User: The target is a transglycosylase SLT domain-containing protein from Burkholderiales.

Target sequence: MTRRARSVFRAGALGAMLLLATVTSRAMCFEAAGQRYGVSPLLLRAVARQESNLNPRASHRNADGSTDIGLMQINSSWVPTLARYGVHAHDLWDPCANAMVGAWILASNFRRMGDTAMALGAYNAQDPQKRLAYARQVLRHYARLKAEEEIALGAAAPSLNPTPTPARRR

Starting nanobody, numbered sequentially: EVQLVESGGGLVQAGGSLRLSCAASGSISSRIDMRWYRQAPGKQRELVASIDILDDTDYVDSVKGRFTISRDNAENTLYLQMNSLKPEDTAVYYCWDHSSFTSDESYWGQGTQVTVSS

Co-folded model of the target and the binder:
């Protein structure tokens, strides 16, 4: 199967968690990952939307035989490196671990290349035009998520009269 | 960390034009998106226009074709060109700077009054 990297052989564990859904639920950890690696949590969510539509079970097989795994589509070529930090291939199906790895990769790109659309695009592609196309798609998700967040918080802006305080984001 | 100062507001006759400026205290080249909002007396603040780091723009329907958002990264300044002004455009206009790829903190300007007389 060209798009399946991993079966749901852990269905027993996930099934047990679903049967006990009132006890635990899986989190995507965008806030924790962003705080840990210095990347915008909302940007992480926008990348995950672009990569998998927030589906932690997504997989995609590449032409070179590697597989993109989970929520942020982590390429399987990272697995040997991740193993040195206690992160193994099966962990990439967990949305929180996947988001942590994705944030780490993005943070590395920004450190190397600056806070640029090109650095964001490097998450997906080597070709500069493909990098910019990818960045544009992620930024559309980002803008939508930001607008939704502002509506949900009821935050529009400071009032007309008082000296405004800087706006804060989660 | 970032200060935003709006200017260019004032009193103008219906059908006239104004250009608003928003000067940032630091570089805007890495900002994910920047926006203009407006708030009329007794109304909620509403989005007017946005421009992202790739210069893709968006507008509320009521200003499309009349208003143009732009930015100058060399001058660290965001602009709103407002043409064919209507009394309904009367409001305090606010510049808003969204965070970088590494932080979600946002900043507001103090606002500039635009008054369109009929």
């Amino acid at each position: 199967m060209t798009r399946r990297a991993r079966s749901v052989f852990r269905a027993g564990a996930l099934g047990a968690m679903l049967l006990l859904a009132t006890v635990t639920s899986r989190a995507m950890c965008f806030e924790a990952a962003g705080q840990r690696y210095g990347v915008s949590p909302l940007l992480l969510r926008a990348v995950a939307r672009q990569e998998s539509n927030l589906n932690p079970r997504a997989s995609h097989r590449n032409a070179d035989g590697s597989t993109d795994i989970g929520l942020m589509q982590i390429n399987s070529s990272w697995v040997p490196t991740l193993a040195r930090y206690g992160v193994h291939a099966h962990d990439l199906w967990d949305p929180c671990a996947n988001a942590m790895v994705g944030a780490w990769i993005l943070a590395s790109n920004f450190r190397r290349m600056g806070d640029t659309a090109m650095a964001l695009g490097a998450y997906n592609a080597q070709d500069p035009q493909k990098r910019l196309a990818y960045a544009r798609q992620v930024l559309r998700h980002y803008a939508r998520l930001k607008a939704e967040e502002e509506i949900a918080l009821g935050a529009a802006a400071p009032s007309l009269n008082p000296t405004p305080t800087p706006a804060r984001r989660r | 960390e970032v200060q935003l100062v709006e200017s260019g507001g004032g009193l103008v006759q219906a059908g006239g034009s104004l250009r608003l400026s928003c000067a940032a205290s630091g570089s805007i080249s890495s900002r994910i998106d920047m926006r203009w909002y407006r708030q009329a007396p007794g109304k909620q603040r509403e989005l007017v226009a946005s421009i992202d780091i790739l210069d893709d723009t968006d507008y509320v329907d009521s200003v499309k074709g009349r208003f143009t958002i732009s930015r100058d990264n060399a001058e660290n300044t965001l602009y709103l060109q407002m043409n064919s002004l209507k009394p309904e455009d009367t409001a305090v206009y606010y510049c808003w700077d969204h965070s970088s790829f590494t932080s979600d903190e946002s900043y507001w300007g103090q606002g500039t009054q635009v008054t369109v007389s009929s």

All structures and binding effects discussed here are computed predictions rather than measurements.

What does T102L do in the binder's CDR3?

Advisor: It is predicted to be damaging. T102 only grazes the target's G38, V39, S40, F110 and D115, and with leucine the binder has no reliable placement. Those light contacts don't explain why. The starting design remains the reference, the best so far.

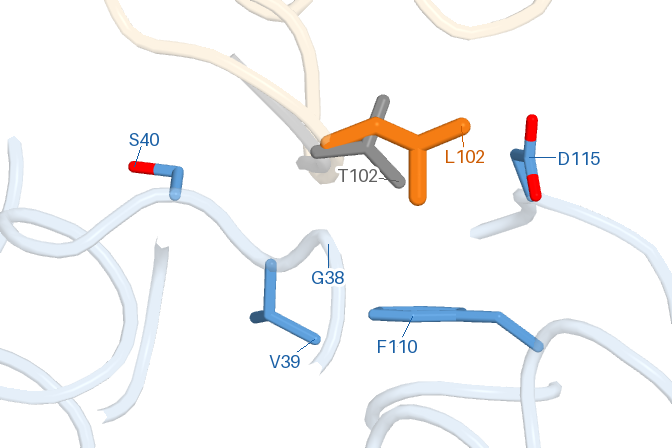
T102L beside target G38, V39, S40, F110 and D115, with the old side chain gray, the new one orange and target residues blue. Throughout, dashed lines are the polar contacts of just the one model drawn; a bond that most other predictions lack is treated as absent in the text.

User: What about L54E in CDR2 with H98D in CDR3?

Advisor: The pair is predicted to be damaging. In the reference, L54 rests against target A117, R136 and L139, while H98 hydrogen-bonds to target Y142 and touches K146. The variant has no dependable pose. Burying a charge on a partly hydrophobic patch may be costly, but either replacement could be responsible.

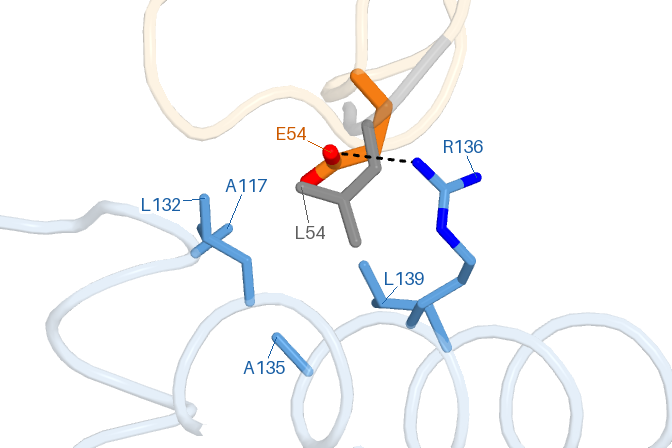
L54E with target A117, L132, A135, R136 and L139.

User: And D33L in CDR1 with S106T in CDR3?

Advisor: Together they are predicted to be advantageous and become the reference. D33 has no consistent contact, whereas L33 lies against target A143 and K146. Position 106 stays peripheral, and binder W96 gains contact with target E150. Leucine plausibly suits alanine and the hydrocarbon stem of lysine, though its effect isn't isolated.

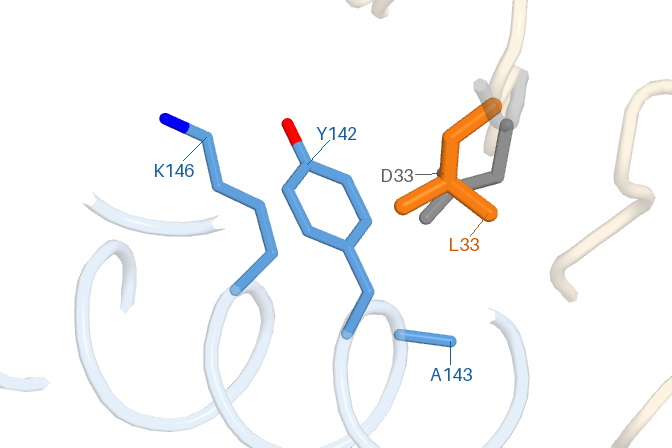
D33L with target Y142, A143 and K146.

User: How does D52T in CDR2 fare?

Advisor: This replacement is predicted to be advantageous and is kept. Both side chains just brush target L139, and the binder repositions. A neutral residue may sit better than a charge beside leucine, but no new contact accounts for the gain.

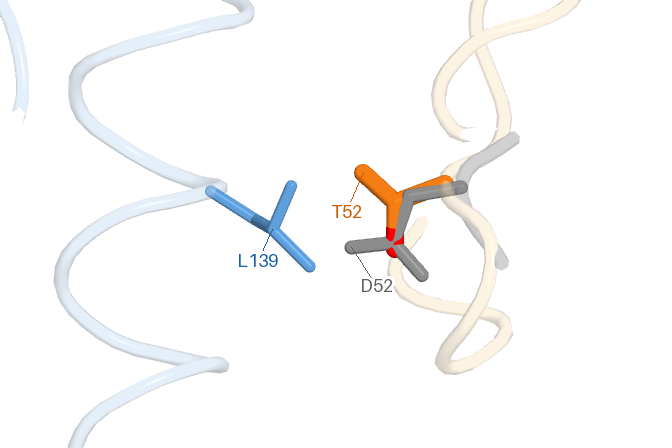
D52T beside target L139.

User: What happens with S30P in CDR1 and F101L in CDR3?

Advisor: The combination is predicted to be damaging, so the reference stands. F101 fills a largely hydrophobic site formed by target L43, F110, D115, T116, A117, L120 and L139. Leucine keeps the backbone hydrogen bond to target S40 but no longer reaches A117, L120 or L139. The pose moves, and binder positions 100 and 101 lose their hydrogen bonds to D115. Position 30 only skims D115 either way, which points toward F101L without proving it.

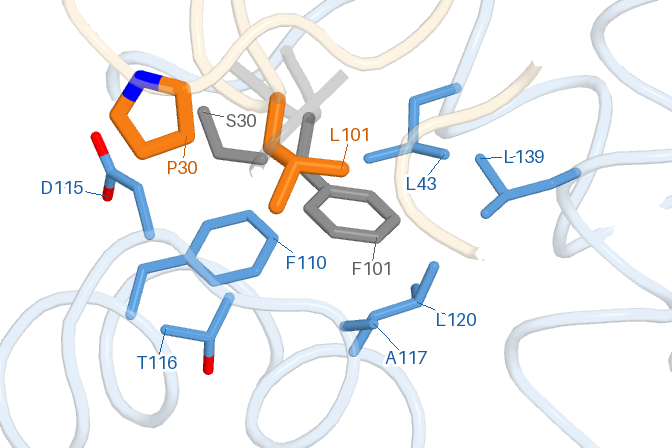
F101L and S30P with target L43, F110, D115, T116, A117, L120 and L139.

User: Suppose F101L comes with S100A instead?

Advisor: That is also predicted to be damaging. Alanine lacks the hydroxyl through which S100 bonds to target D115, and L101 gives up the same contacts as before. Binder I53 meets target L139 in the shifted pose, apparently without making up the loss. Neither replacement is kept.

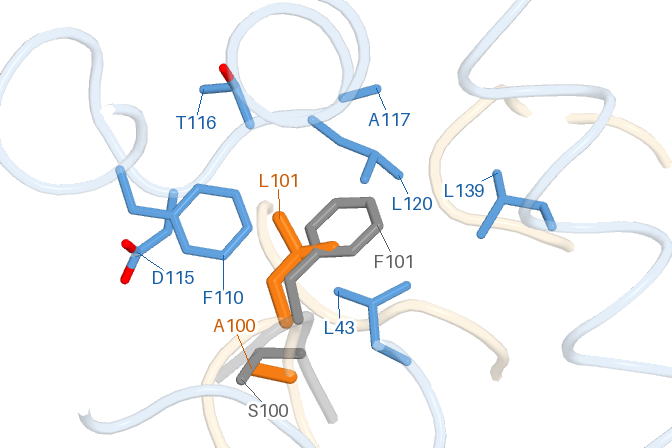
F101L and S100A with target L43, F110, D115, T116, A117, L120 and L139.

User: What does H98S do?

Advisor: It is predicted to be advantageous, giving a new reference. Serine still touches target Y142 but loses histidine's hydrogen bond to it. As the binder shifts, its S100 loses the bond to target D115, and its F101 leaves target A117. The contacts don't explain the improvement, though a smaller residue may let CDR3 settle differently.

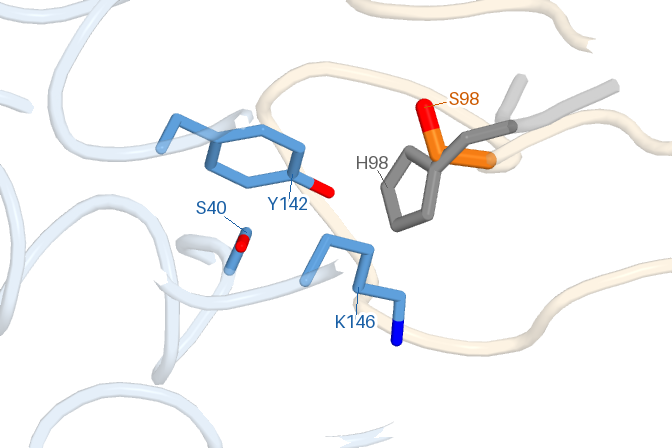
H98S with target S40, Y142 and K146.

User: And L33P?

Advisor: Proline here is predicted to be severely damaging and is dropped. L33 sits against Y142, A143 and K146 on a target helix, and the variant cannot be placed with confidence. Proline has less reach and restricts the backbone, so it may both remove packing and distort CDR1.

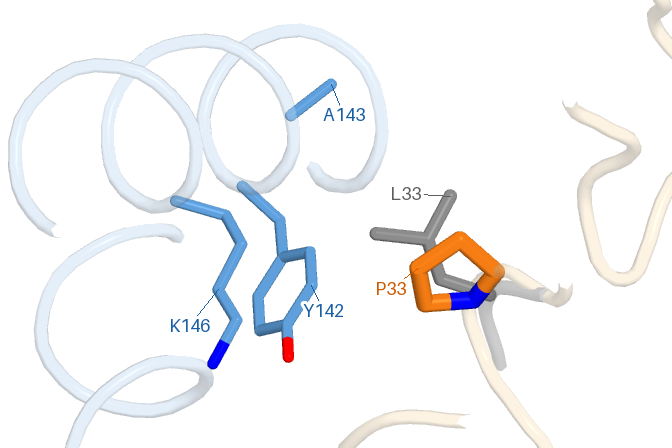
L33P with target Y142, A143 and K146.

User: What about I32V in CDR1 together with T102L?

Advisor: This variant is predicted to be advantageous and takes over as the reference. V32 keeps isoleucine's contact with target Y142, while L102 trades threonine's glancing contacts for packing against target F110 and D115. The pose adjusts, with binder F101 regaining target A117 and binder S98 easing away from Y142. Since T102L alone is unfavorable in the starting design, its effect may depend on I32V or the intervening replacements.

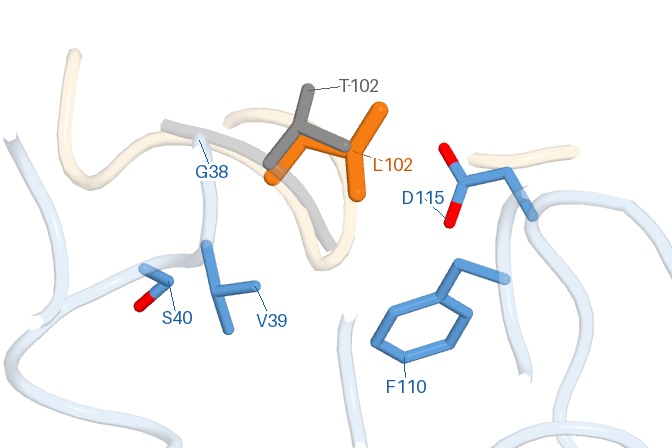
T102L with target G38, V39, S40, F110 and D115.

User: How does V32W compare?

Advisor: It is predicted to be strongly damaging, and valine stays. Tryptophan leaves target Y142 for D115, T116, A117, L120 and L139, hydrogen-bonding to D115. Binder S30 also bonds to that residue's backbone. However, binder F101 loses target A117, and binder D104 loses its packing against target L42. The large ring probably crowds the site that F101 already occupies.

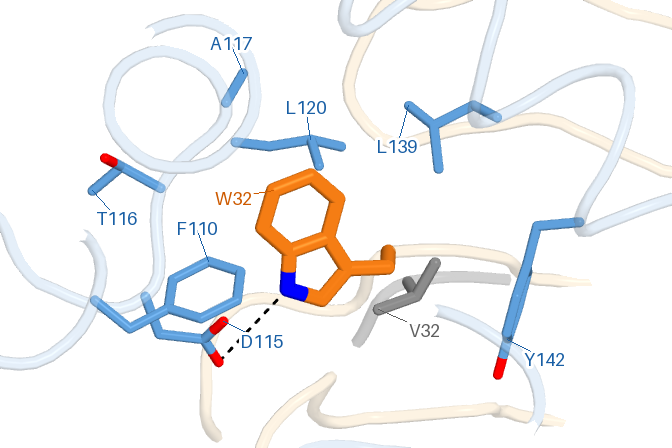
V32W with target F110, D115, T116, A117, L120, L139 and Y142.

User: What comes of L102S with S103T in CDR3?

Advisor: The pair is predicted to be tolerated, ranking about level with the reference, which is retained. S102 gives up leucine's packing on target F110 and D115 and merely skims G38, V39 and S40. Position 103 stays lightly against S40. Binder S98 regains target Y142 as F101 loses target A117. Leucine at 102 therefore seems dispensable, at least alongside T103.

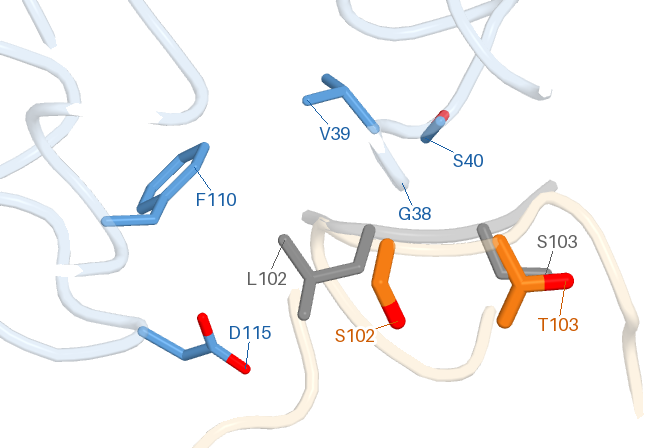
L102S and S103T with target G38, V39, S40, F110 and D115.

User: And S98R with L102T?

Advisor: These replacements are predicted to be damaging and are not adopted. Where serine hardly reaches target Y142 and K146, arginine presses against both and hydrogen-bonds to Y142, but it brings a positive charge close to K146. T102 loses leucine's packing, the pose moves, and binder L33 loses K146. Repulsion is a plausible cause, though L102T may contribute.

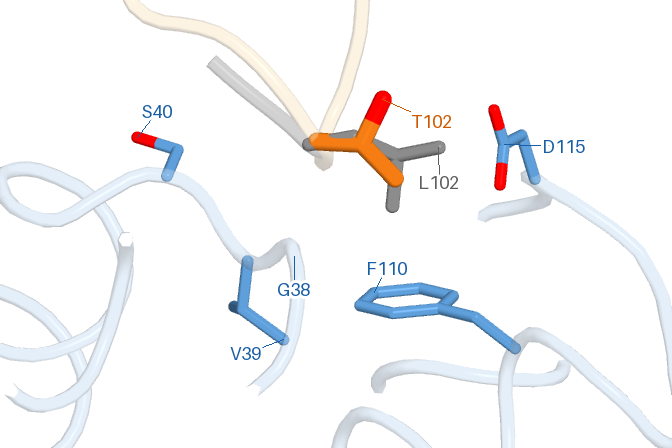
L102T with target G38, V39, S40, F110 and D115.

User: What about S99P in CDR3 with S103T?

Advisor: This pairing is predicted to be advantageous, and it becomes the reference. Position 99 has no lasting target contact before or after, and T103 adds only a faint touch on target Y142 to that on S40. Binder S98, however, gains a hydrogen bond to target K146. Proline may hold the loop in a useful shape, but the two effects can't be separated.

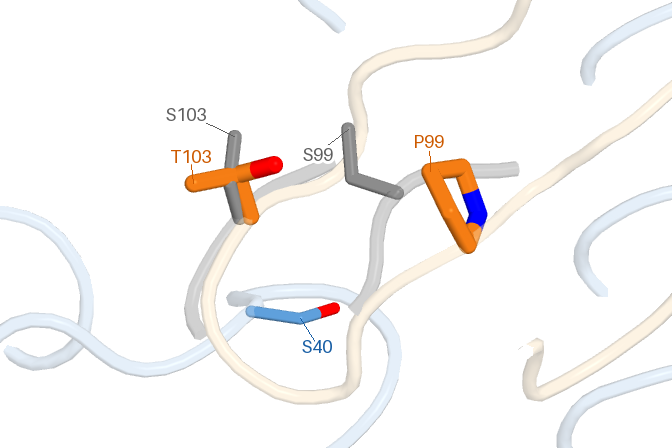
S103T and S99P with target S40.

User: How does R35I in CDR1 fare?

Advisor: It is predicted to be damaging, so arginine stays. R35 hydrogen-bonds to the backbone of target A143 and lies against A147, whereas the shorter, nonpolar isoleucine makes no regular contact. Binder S98 and D104 also lose hydrogen bonds to target K146, despite a new contact between binder Y94 and target P166. Arginine seems to help anchor the binder along this helix.

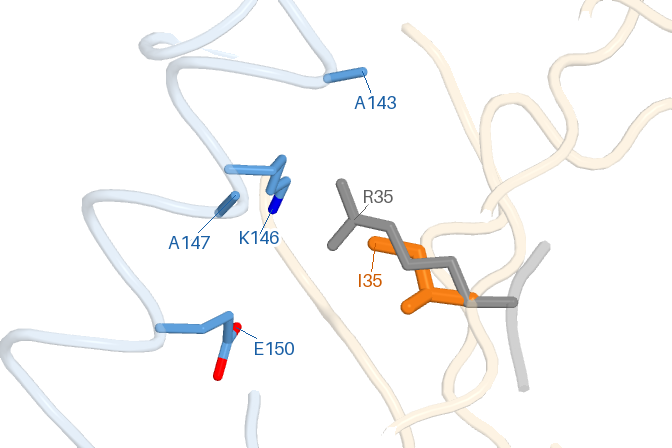
R35I with target A143, K146, A147 and E150.

User: And T52D with F101L?

Advisor: The variant is predicted to be damaging, leaving the reference unchanged. T52 now sits firmly against target L139, which aspartate only brushes. L101 again loses target A117, L120 and L139 and the backbone bond to D115. Binder S98 and S100 lose their bonds to target K146 and D115, respectively. Both replacements probably cost something, since one undoes an earlier gain and the other underfills its site.

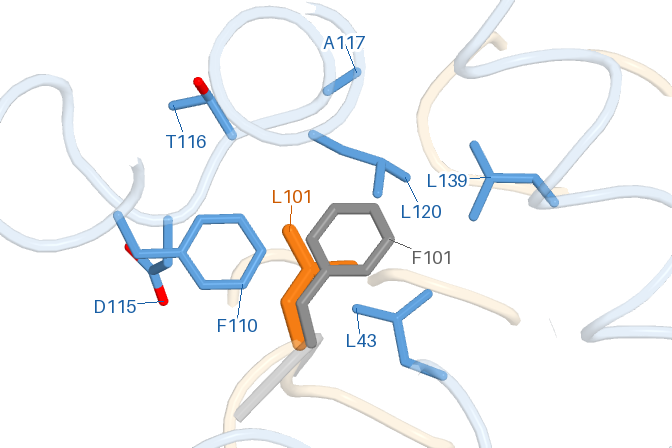
F101L with target L43, F110, D115, T116, A117, L120 and L139.

User: Which design is best overall, and what does this target want from a binder?

Advisor: The best carries I32V, D33L, D52T, H98S, S99P, T102L, S103T and S106T. It is predicted to be far better than the start, with a confidently modelled interface.

Final sequence: EVQLVESGGGLVQAGGSLRLSCAASGSISSRVLMRWYRQAPGKQRELVASITILDDTDYVDSVKGRFTISRDNAENTLYLQMNSLKPEDTAVYYCWDSPSFLTDETYWGQGTQVTVSS

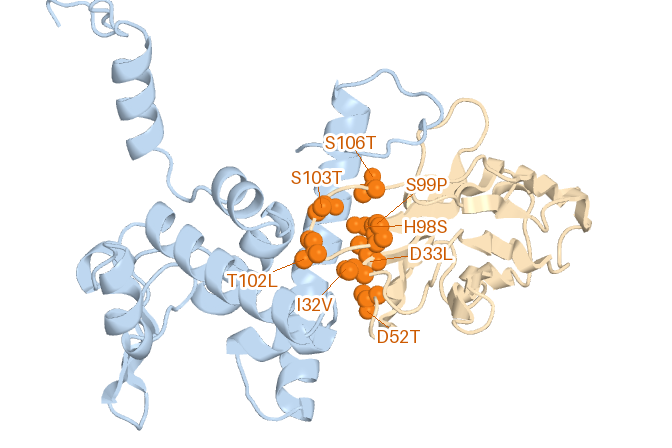
The final complex, with the target pale blue, the binder pale orange and side chains that differ from the start as orange spheres.

The predictions favor an aromatic F101 in the site around target L43, F110, L120 and L139. Every variant with leucine there fares worse, although each carries another replacement. Nearby, binder S100 bonds to target D115, and binder D104 bonds to target S40 and forms a salt bridge with K146. Positions 102 and 103 seem more permissive, depending on context.

Along the target helix, the predictions favor compact V32 against Y142, hydrophobic L33 against A143 and K146, and long, polar R35 reaching the A143 backbone. Neutral T52 and hydrophobic L54 cover L139, acidic D56 pairs with R136, W96 meets K146 and E150, and small, polar S98 bonds to K146.

They disfavor a bulky ring at 32, proline at 33, isoleucine at 35 and aspartate at 52. Less certainly, because the evidence comes from paired replacements, they also disfavor charged residues at 54 and 98.